The target is a TLDc domain-containing protein from Archelosauria.

Target sequence: QLAPHLPPRVTGHPWILLYCTARDGFSLRSMYRSMDKLSSPVLLAVRETSGQTFGAFSSTAIRLSRCFYGTGETFLFSFAPELKVFKWTGSNTFFMKGDADLLVLGGGRGKFGLWLDGDLYHGGSDPCETFGNESLAPHEQFFIRDVEVWALA

Starting binder sequence: EEEDDEQELGILLAHIEYVIERAKEHIESGDFKQALIILVVLLDILKKALKRAPESVKEKFRGRIEEAMRLLKELAKEAARRLKEEAQ

Structure prediction before any mutation:
């Protein structure tokens, strides 16, 4: 369902599951470690406790960073219940920022498009300038049931 | 590098300030559990960020940091108290 929204250069490559909380534990540090030295685009999928799924595509690995990074190929998505894709608006470059205790995708005026805490226990989503998104979750904050990261083989 | 650290803390503070206003709305509308959870989560995140931040950067934001810490703690206490009262 996401395939039409992906960059053409990833077409035809299989996606492999690189990290999942059930197998690898609930930790941003563990998630970053799974992508260490990775040069592949990644797909981040988050499922919250009521069963809704949402996440992000990034053309680069999600990593610890001092500042926002990423490219305009970055997008957010949600299934609630139909797929919606929120691509870069061009209004800023706050794509991704990784911290040991907070992962952020999308920003502006104090709002984060998607954020996850360091223990992958809580997160939140608000409309943000970067992606022009709606809240990806049923409410502005959510409890995380599981997280997956997929990469190209 | 210090410019990057300054941007990091500024962005976090802006988010916390936004969430503080949302938490006040939750408390006013009786959503005490929602308010308590996010206030506690962000207080923890802010404390950890302050441990990592250079002192020169923290001094630049001193007033905002102090106000945010104060409000997060005060509102979390209020939400917790209201939640406890509701359970009785």
């Amino acid at each position: 369902q996401l395939a039409p929204h992906l960059p053409p250069r990833v077409t035809g490559h299989p996606w492999i599951l690189l990290y999942c909380t059930a197998r690898d534990g609930f930790s941003l540090r563990s998630m970053y470690r799974s992508m260490d030295k990775l040069s592949s685009p990644v797909l981040l999928a988050v499922r919250e406790t009521s069963g809704q799924t949402f996440g992000a595509f990034s053309s680069t690995a999600i990593r610890l960073s001092r500042c926002f990074y990423g490219t305009g190929e970055t997008f957010l998505f949600s299934f609630a219940p139909e797929l919606k894709v929120f691509k870069w608006t061009g209004s800023n470059t706050f794509f991704m920022k990784g911290d040991a205790d907070l992962l952020v995708l999308g920003g502006g005026r104090g709002k984060f498009g998607l954020w996850l805490d360091g223990d992958l226990y809580h997160g939140g989503s608000d409309p943000c300038e970067t992606f022009g998104n709606e809240s990806l979750a049923p409410h502005e904050q959510f409890f995380i049931r599981d997280v997956e990261v997929w990469a190209l083989a | 590098e210090e410019e990057d650290d300054e941007q990091e803390l500024g962005i976090l503070l802006a988010h916390i300030e936004y969430v503080i206003e949302r938490a006040k709305e939750h408390i006013e509308s009786g959503d005490f559990k929602q308010a308590l959870i996010i206030l506690v989560v962000l207080l923890d995140i802010l404390k950890k960020a302050l441990k990592r931040a250079p002192e020169s950067v923290k001094e630049k934001f001193r007033g905002r940091i102090e106000e945010a810490m104060r409000l997060l703690k005060e509102l979390a206490k209020e939400a917790a108290r209201r939640l406890k009262e509701e359970a009785q």

Every structure and every effect on binding described here is a computer prediction, not a measurement.

The first mutant, E1S, is a poorer predicted binder than the starting design. E1 sits in the loop at the binder's N-terminus, where it lies against the target's R66 and forms a salt bridge with it. Serine is short and neutral, so the loss of that charge pair is a plausible cause, although the mutant cannot be placed on the target reliably enough to check. The starting design remains the running best.

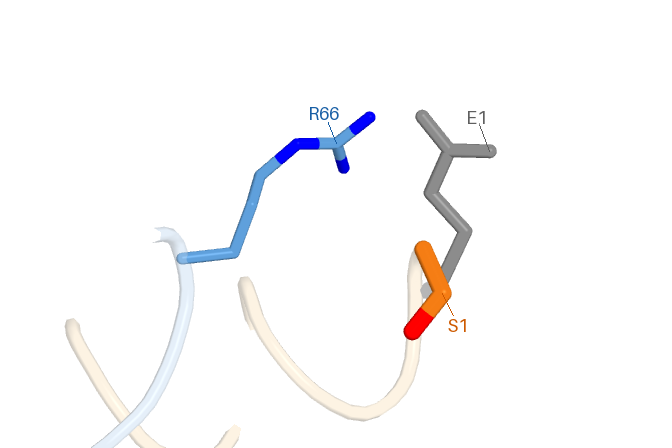
E1S overlaid on the starting pose beside target R66, with the old side chain in gray, the new one in orange and the target in blue. Dashes in these pictures mark polar contacts in a single prediction; only those that persist from model to model count as bonds in the text.

At the same position, E1W gives a much poorer predicted binder. Tryptophan can in principle stack against an arginine such as the target's R66, but it cannot replace the salt bridge, and no dependable binding geometry emerges. With a small and a large neutral residue both falling short, the negative charge looks useful here. The binder keeps E1.

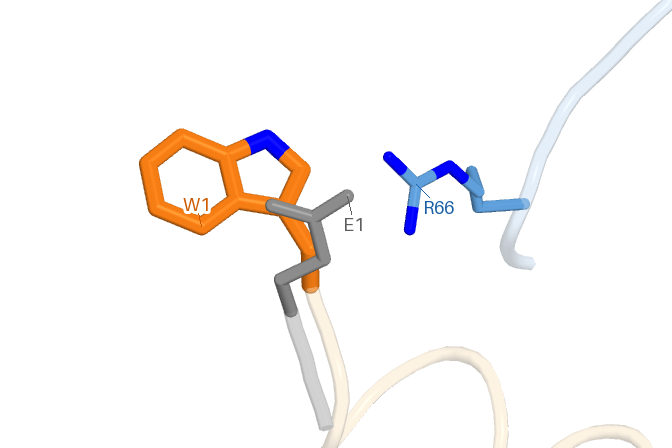
E1W superimposed on the starting pose, with target R66.

Q34S, in the binder's second helix, is also a much poorer predicted binder than the running best. Q34 hydrogen-bonds to the target's Q141 through its own backbone, which serine could in principle do too. The mutant's position on the target is uncertain, and the contacts do not explain so large a drop. The mutation is set aside.

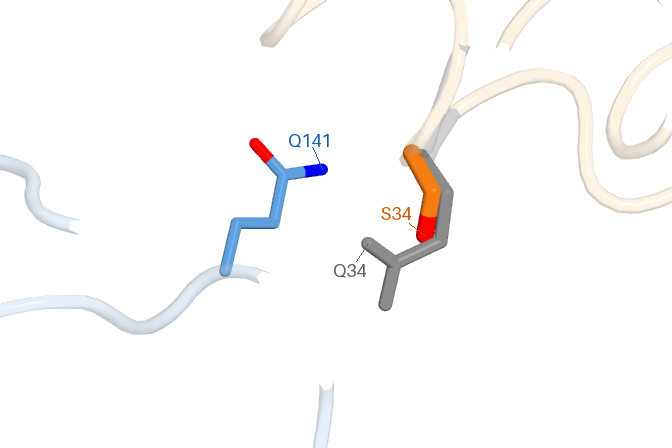
Q34S laid onto the starting pose near target Q141.

One turn along that helix, I37T makes neither a better nor a poorer predicted binder. I37 rests against the target's F143, whereas the smaller, more polar threonine touches the target's H122. One contact may be making up for the other, which suggests some freedom in what occupies this site. The running best retains I37.

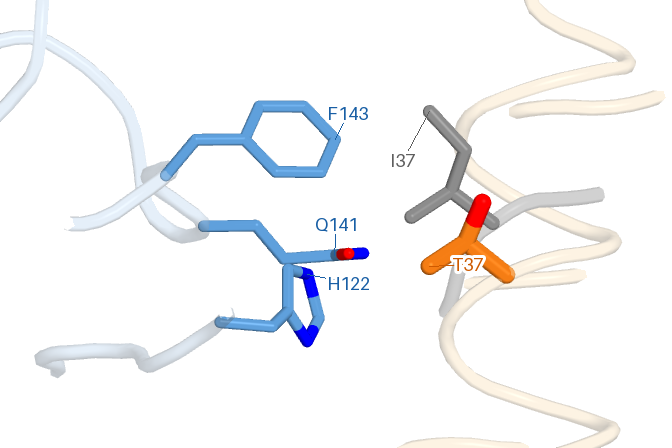
I37T with target residues H122, Q141 and F143.

Next door, I38L yields a poorer predicted binder. The binder's I38 is tucked against W115 and Q141 of the target. Leucine has the same size and a similar hydrophobicity but branches one carbon farther from the backbone, so it may fit less well in this version of the interface. Its own contacts cannot be assigned with confidence, and I38 stays.

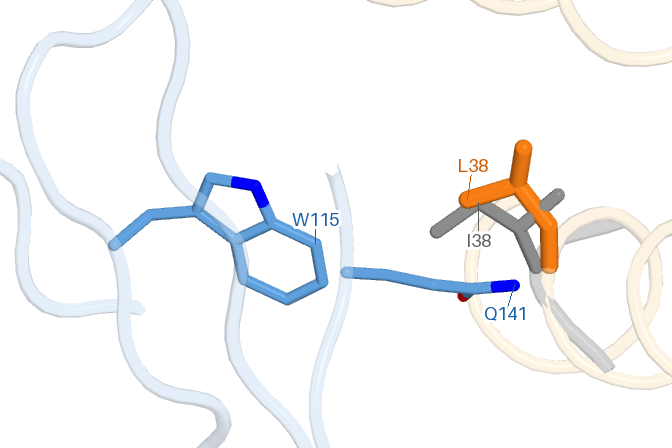
I38L overlaid on the starting pose, with target W115 and Q141.

With I38R, the design is a much poorer predicted binder. A long, charged side chain replaces the compact hydrocarbon that met the target's W115 and Q141, and again the complex has no well-defined arrangement. Partly burying a charge is probably more disruptive than moving a branch point, which would account for arginine faring worse than leucine. The running best is unchanged.

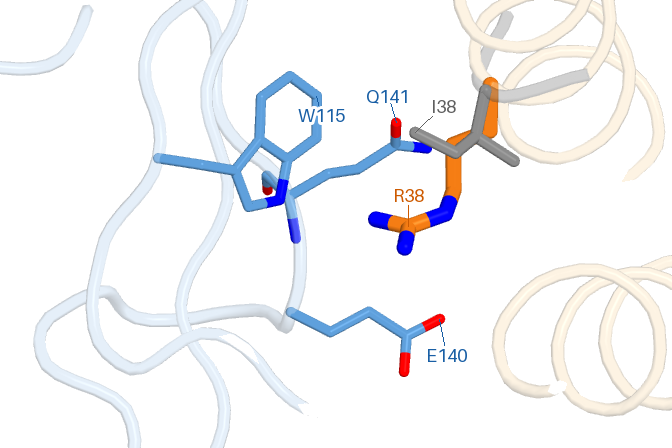
I38R placed on the starting pose among target W115, E140 and Q141.

E8N, in the first helix, is a better predicted binder than the starting design. E8 forms a salt bridge with the target's K97, but it also brings a negative charge close to the target's D99. Asparagine still leans on K97 and adds a hydrogen bond to the backbone of target R66. The new bond and the relief of repulsion together appear to outweigh the lost salt bridge, a reminder to judge a charged residue by all of its neighbors. The E8N mutant becomes the running best.

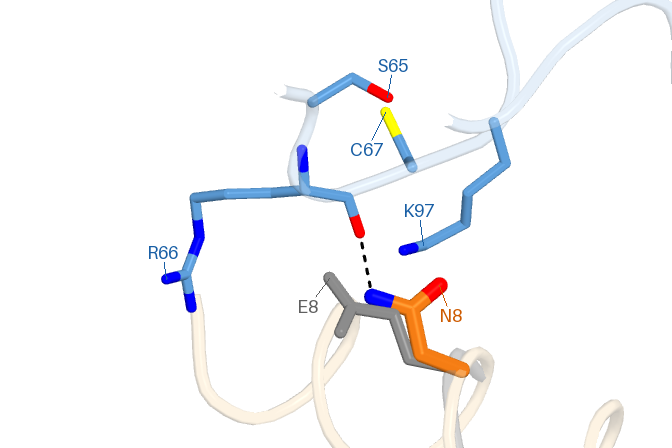
E8N with target residues S65, R66, C67 and K97.

Adding R52D produces a much poorer predicted binder than E8N alone. R52, in the binder's second helix, pairs with the target's D101 while lying near the like-charged target R29. Aspartate might suit R29, but it is much shorter, gives up the salt bridge and could repel D101. Those costs presumably dominate, though the mutant's placement is too uncertain to show it. R52 is retained.

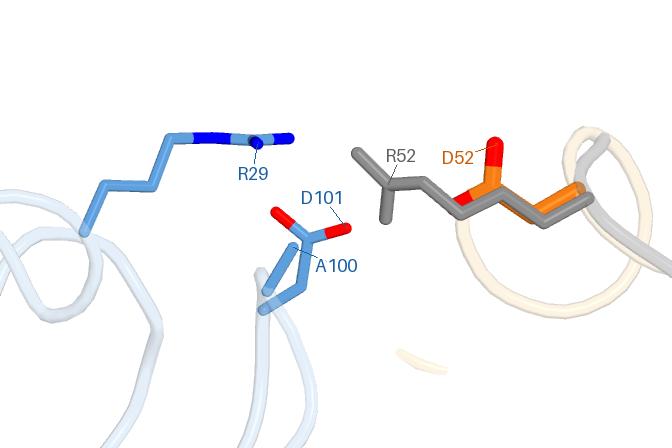
R52D superimposed on the pose of the E8N design, with target R29, A100 and D101.

V19K makes the design a much better predicted binder. In the first helix, V19 has no lasting contact with the target, whereas lysine reaches both D126 and E140 on the target and forms salt bridges with them. Elsewhere, the binder's I38 comes to rest against E140, and its Y18 loses a hydrogen bond to D126. The likely source of the gain is a long, flexible, positively charged side chain meeting an acidic patch that valine could not engage. V19K is carried forward alongside E8N.

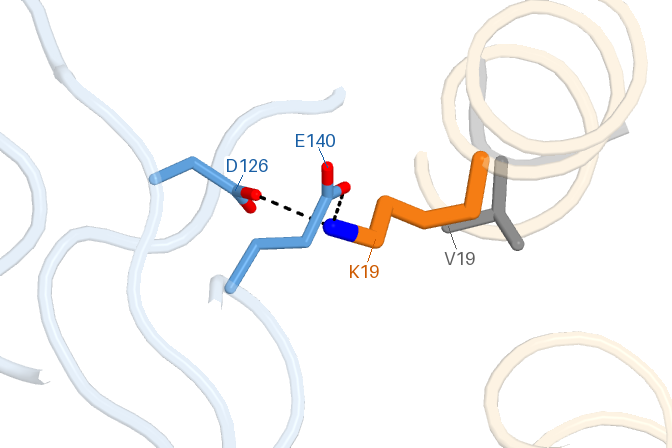
V19K with target residues D126 and E140.

Compared with E8N/V19K, the V41D mutant is a much poorer predicted binder. V41 lies in the middle of the second helix, nestled against the target's W115, H122 and Q141. Aspartate would have to shed water to sit against these side chains, with no clearly positive partner to repay the cost. That explanation is an inference, as no trustworthy bound arrangement is found. V41 stays.

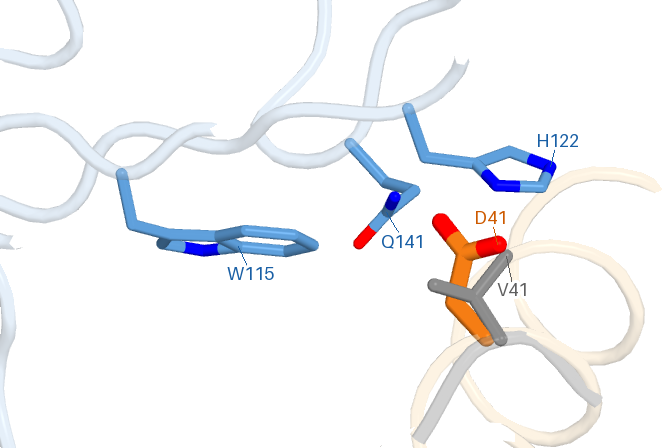
V41D laid onto the E8N/V19K pose, with target W115, H122 and Q141.

The neighboring mutation L42H gives a better predicted binder. The binder's L42 makes no consistent contact with the target, but histidine settles against the target's W115. Its flat ring may meet the tryptophan more readily than a branched aliphatic side chain does, extending the contact that the binder's V41 already makes there. The running best is now E8N/V19K/L42H.

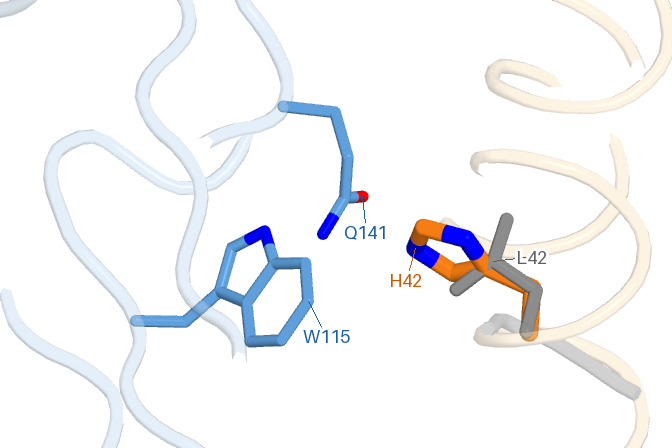
L42H with target residues W115 and Q141.

Tried again in this background, I38L is about as good a predicted binder as the running best. The binder's I38 now touches the target's E140 and Q141 and no longer its W115. Leucine keeps only the E140 contact, while binder Y18 parts from target D126 and binder I37 from Q141. The same mutation was costly in the starting design, so the exact shape may matter less now that other binder residues cover W115. I38 is kept.

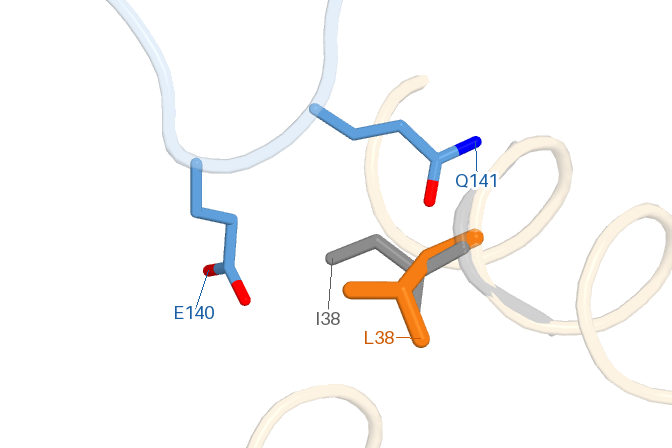
I38L with target residues E140 and Q141.

Q34G leaves the design a comparable predicted binder. By this stage the binder's Q34 only grazes the target's H139, E140 and Q141, and glycine makes no persistent contact, so there seems little to lose. Serine at this site was very costly in the starting design, yet removing the side chain altogether is tolerated here. The difference may lie in the surrounding interface, although the two mutations are never compared in the same background. The running best keeps Q34.

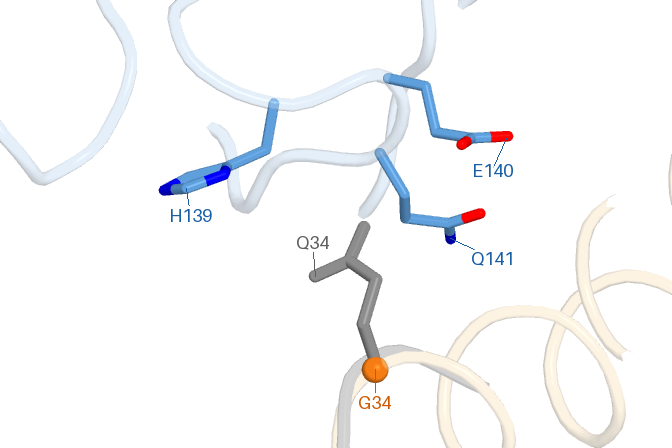
Q34G with target residues H139, E140 and Q141.

Back in the first helix, Y18K results in a poorer predicted binder. The tyrosine spreads across the target's G110, K111 and D126, while lysine touches only G110. The binder's I37 and I38 also lose their contacts with target Q141 and E140, respectively. Although D126 is nearby, the new lysine forms no salt bridge with it, so this site seems to need a broad ring more than another positive charge. Y18 remains.

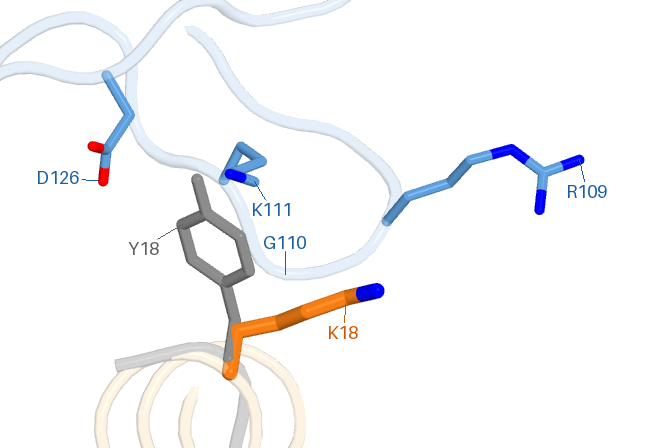
Y18K with target residues R109, G110, K111 and D126.

The L12K mutant is no clearly better or poorer a predicted binder than the running best. L12, in the first helix, just brushes the target's L102. Lysine lies against L102 and forms a salt bridge with the target's D99.

Nearby contacts shift as well. The binder's D4 moves from target C67 to R66, and its I11 picks up target K97. The binder's N8 gains a hydrogen bond to K97 but gives up its packing there and its bond to the R66 backbone. These gains and losses appear to cancel, and L12K is not carried forward.

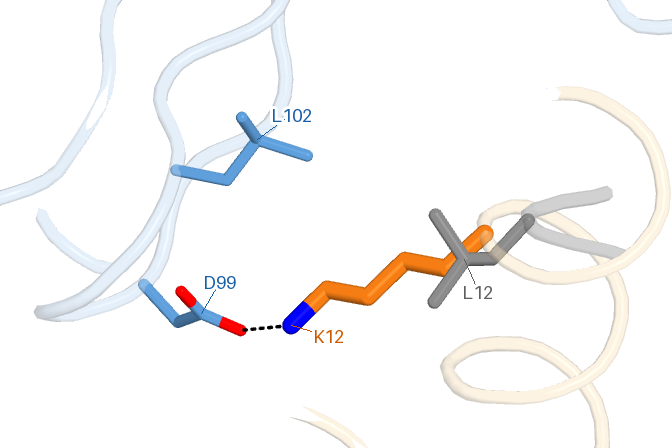
L12K with target residues D99 and L102.

K19R gives a roughly equivalent predicted binder. Arginine preserves the salt bridges to the target's D126 and E140, lies along E140 and adds a hydrogen bond to the target's Q141. Meanwhile, the binder's I37 loses touch with Q141 and its I38 with E140. What seems to count at position 19 is a positive charge with enough reach, which either residue supplies. K19 stays.

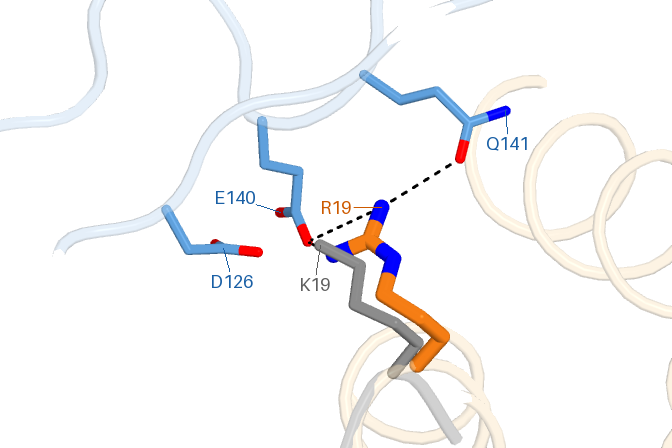
K19R with target residues D126, E140 and Q141.

The best design overall is E8N/V19K/L42H, a much better predicted binder than the start, with a confidently modelled interface.

Final binder sequence: EEEDDEQNLGILLAHIEYKIERAKEHIESGDFKQALIILVVHLDILKKALKRAPESVKEKFRGRIEEAMRLLKELAKEAARRLKEEAQ

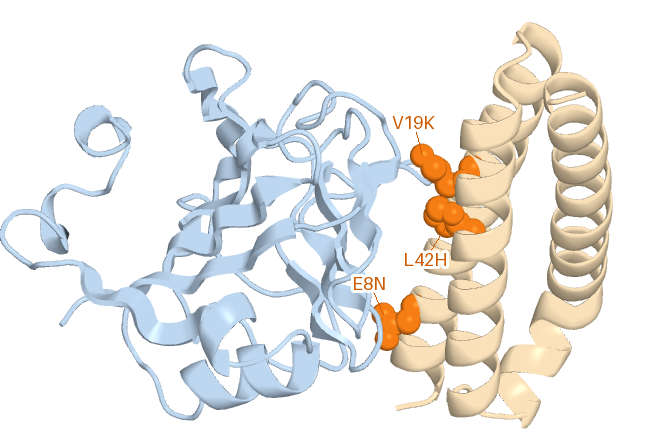
The whole final complex, with the target in pale blue, the binder in pale orange and the side chains of E8N, V19K and L42H as orange spheres.

Against this target, the predictions favor two helices that combine a largely nonpolar center with well-matched charges around it. On the first helix, the clearest preference is for lysine or arginine at position 19, bridging the target's D126 and E140, with binder R22 and H26 also engaging E140. Position 18 does better with tyrosine than with lysine, and position 8 with neutral asparagine than with a glutamate near target D99. The binder's I11 and H15 cover target F112 in the model, though neither is varied.

On the second helix, the predictions favor a compact nonpolar residue at 41 and histidine at 42, which join binder I45 around the target's W115. They also favor arginine at 52, opposite target D101. Binder positions 12, 34 and 37 each tolerate a substitution without gaining from it, but tolerance at 34, as at 38, may depend on the rest of the interface, so glutamine and isoleucine are the safer choices at those two sites. The changes to avoid for predicted binding are aspartate at 41 or 52, lysine at 18 and, at least in the starting background, arginine or leucine at 38, serine at 34 and the loss of the N-terminal glutamate beside the target's R66.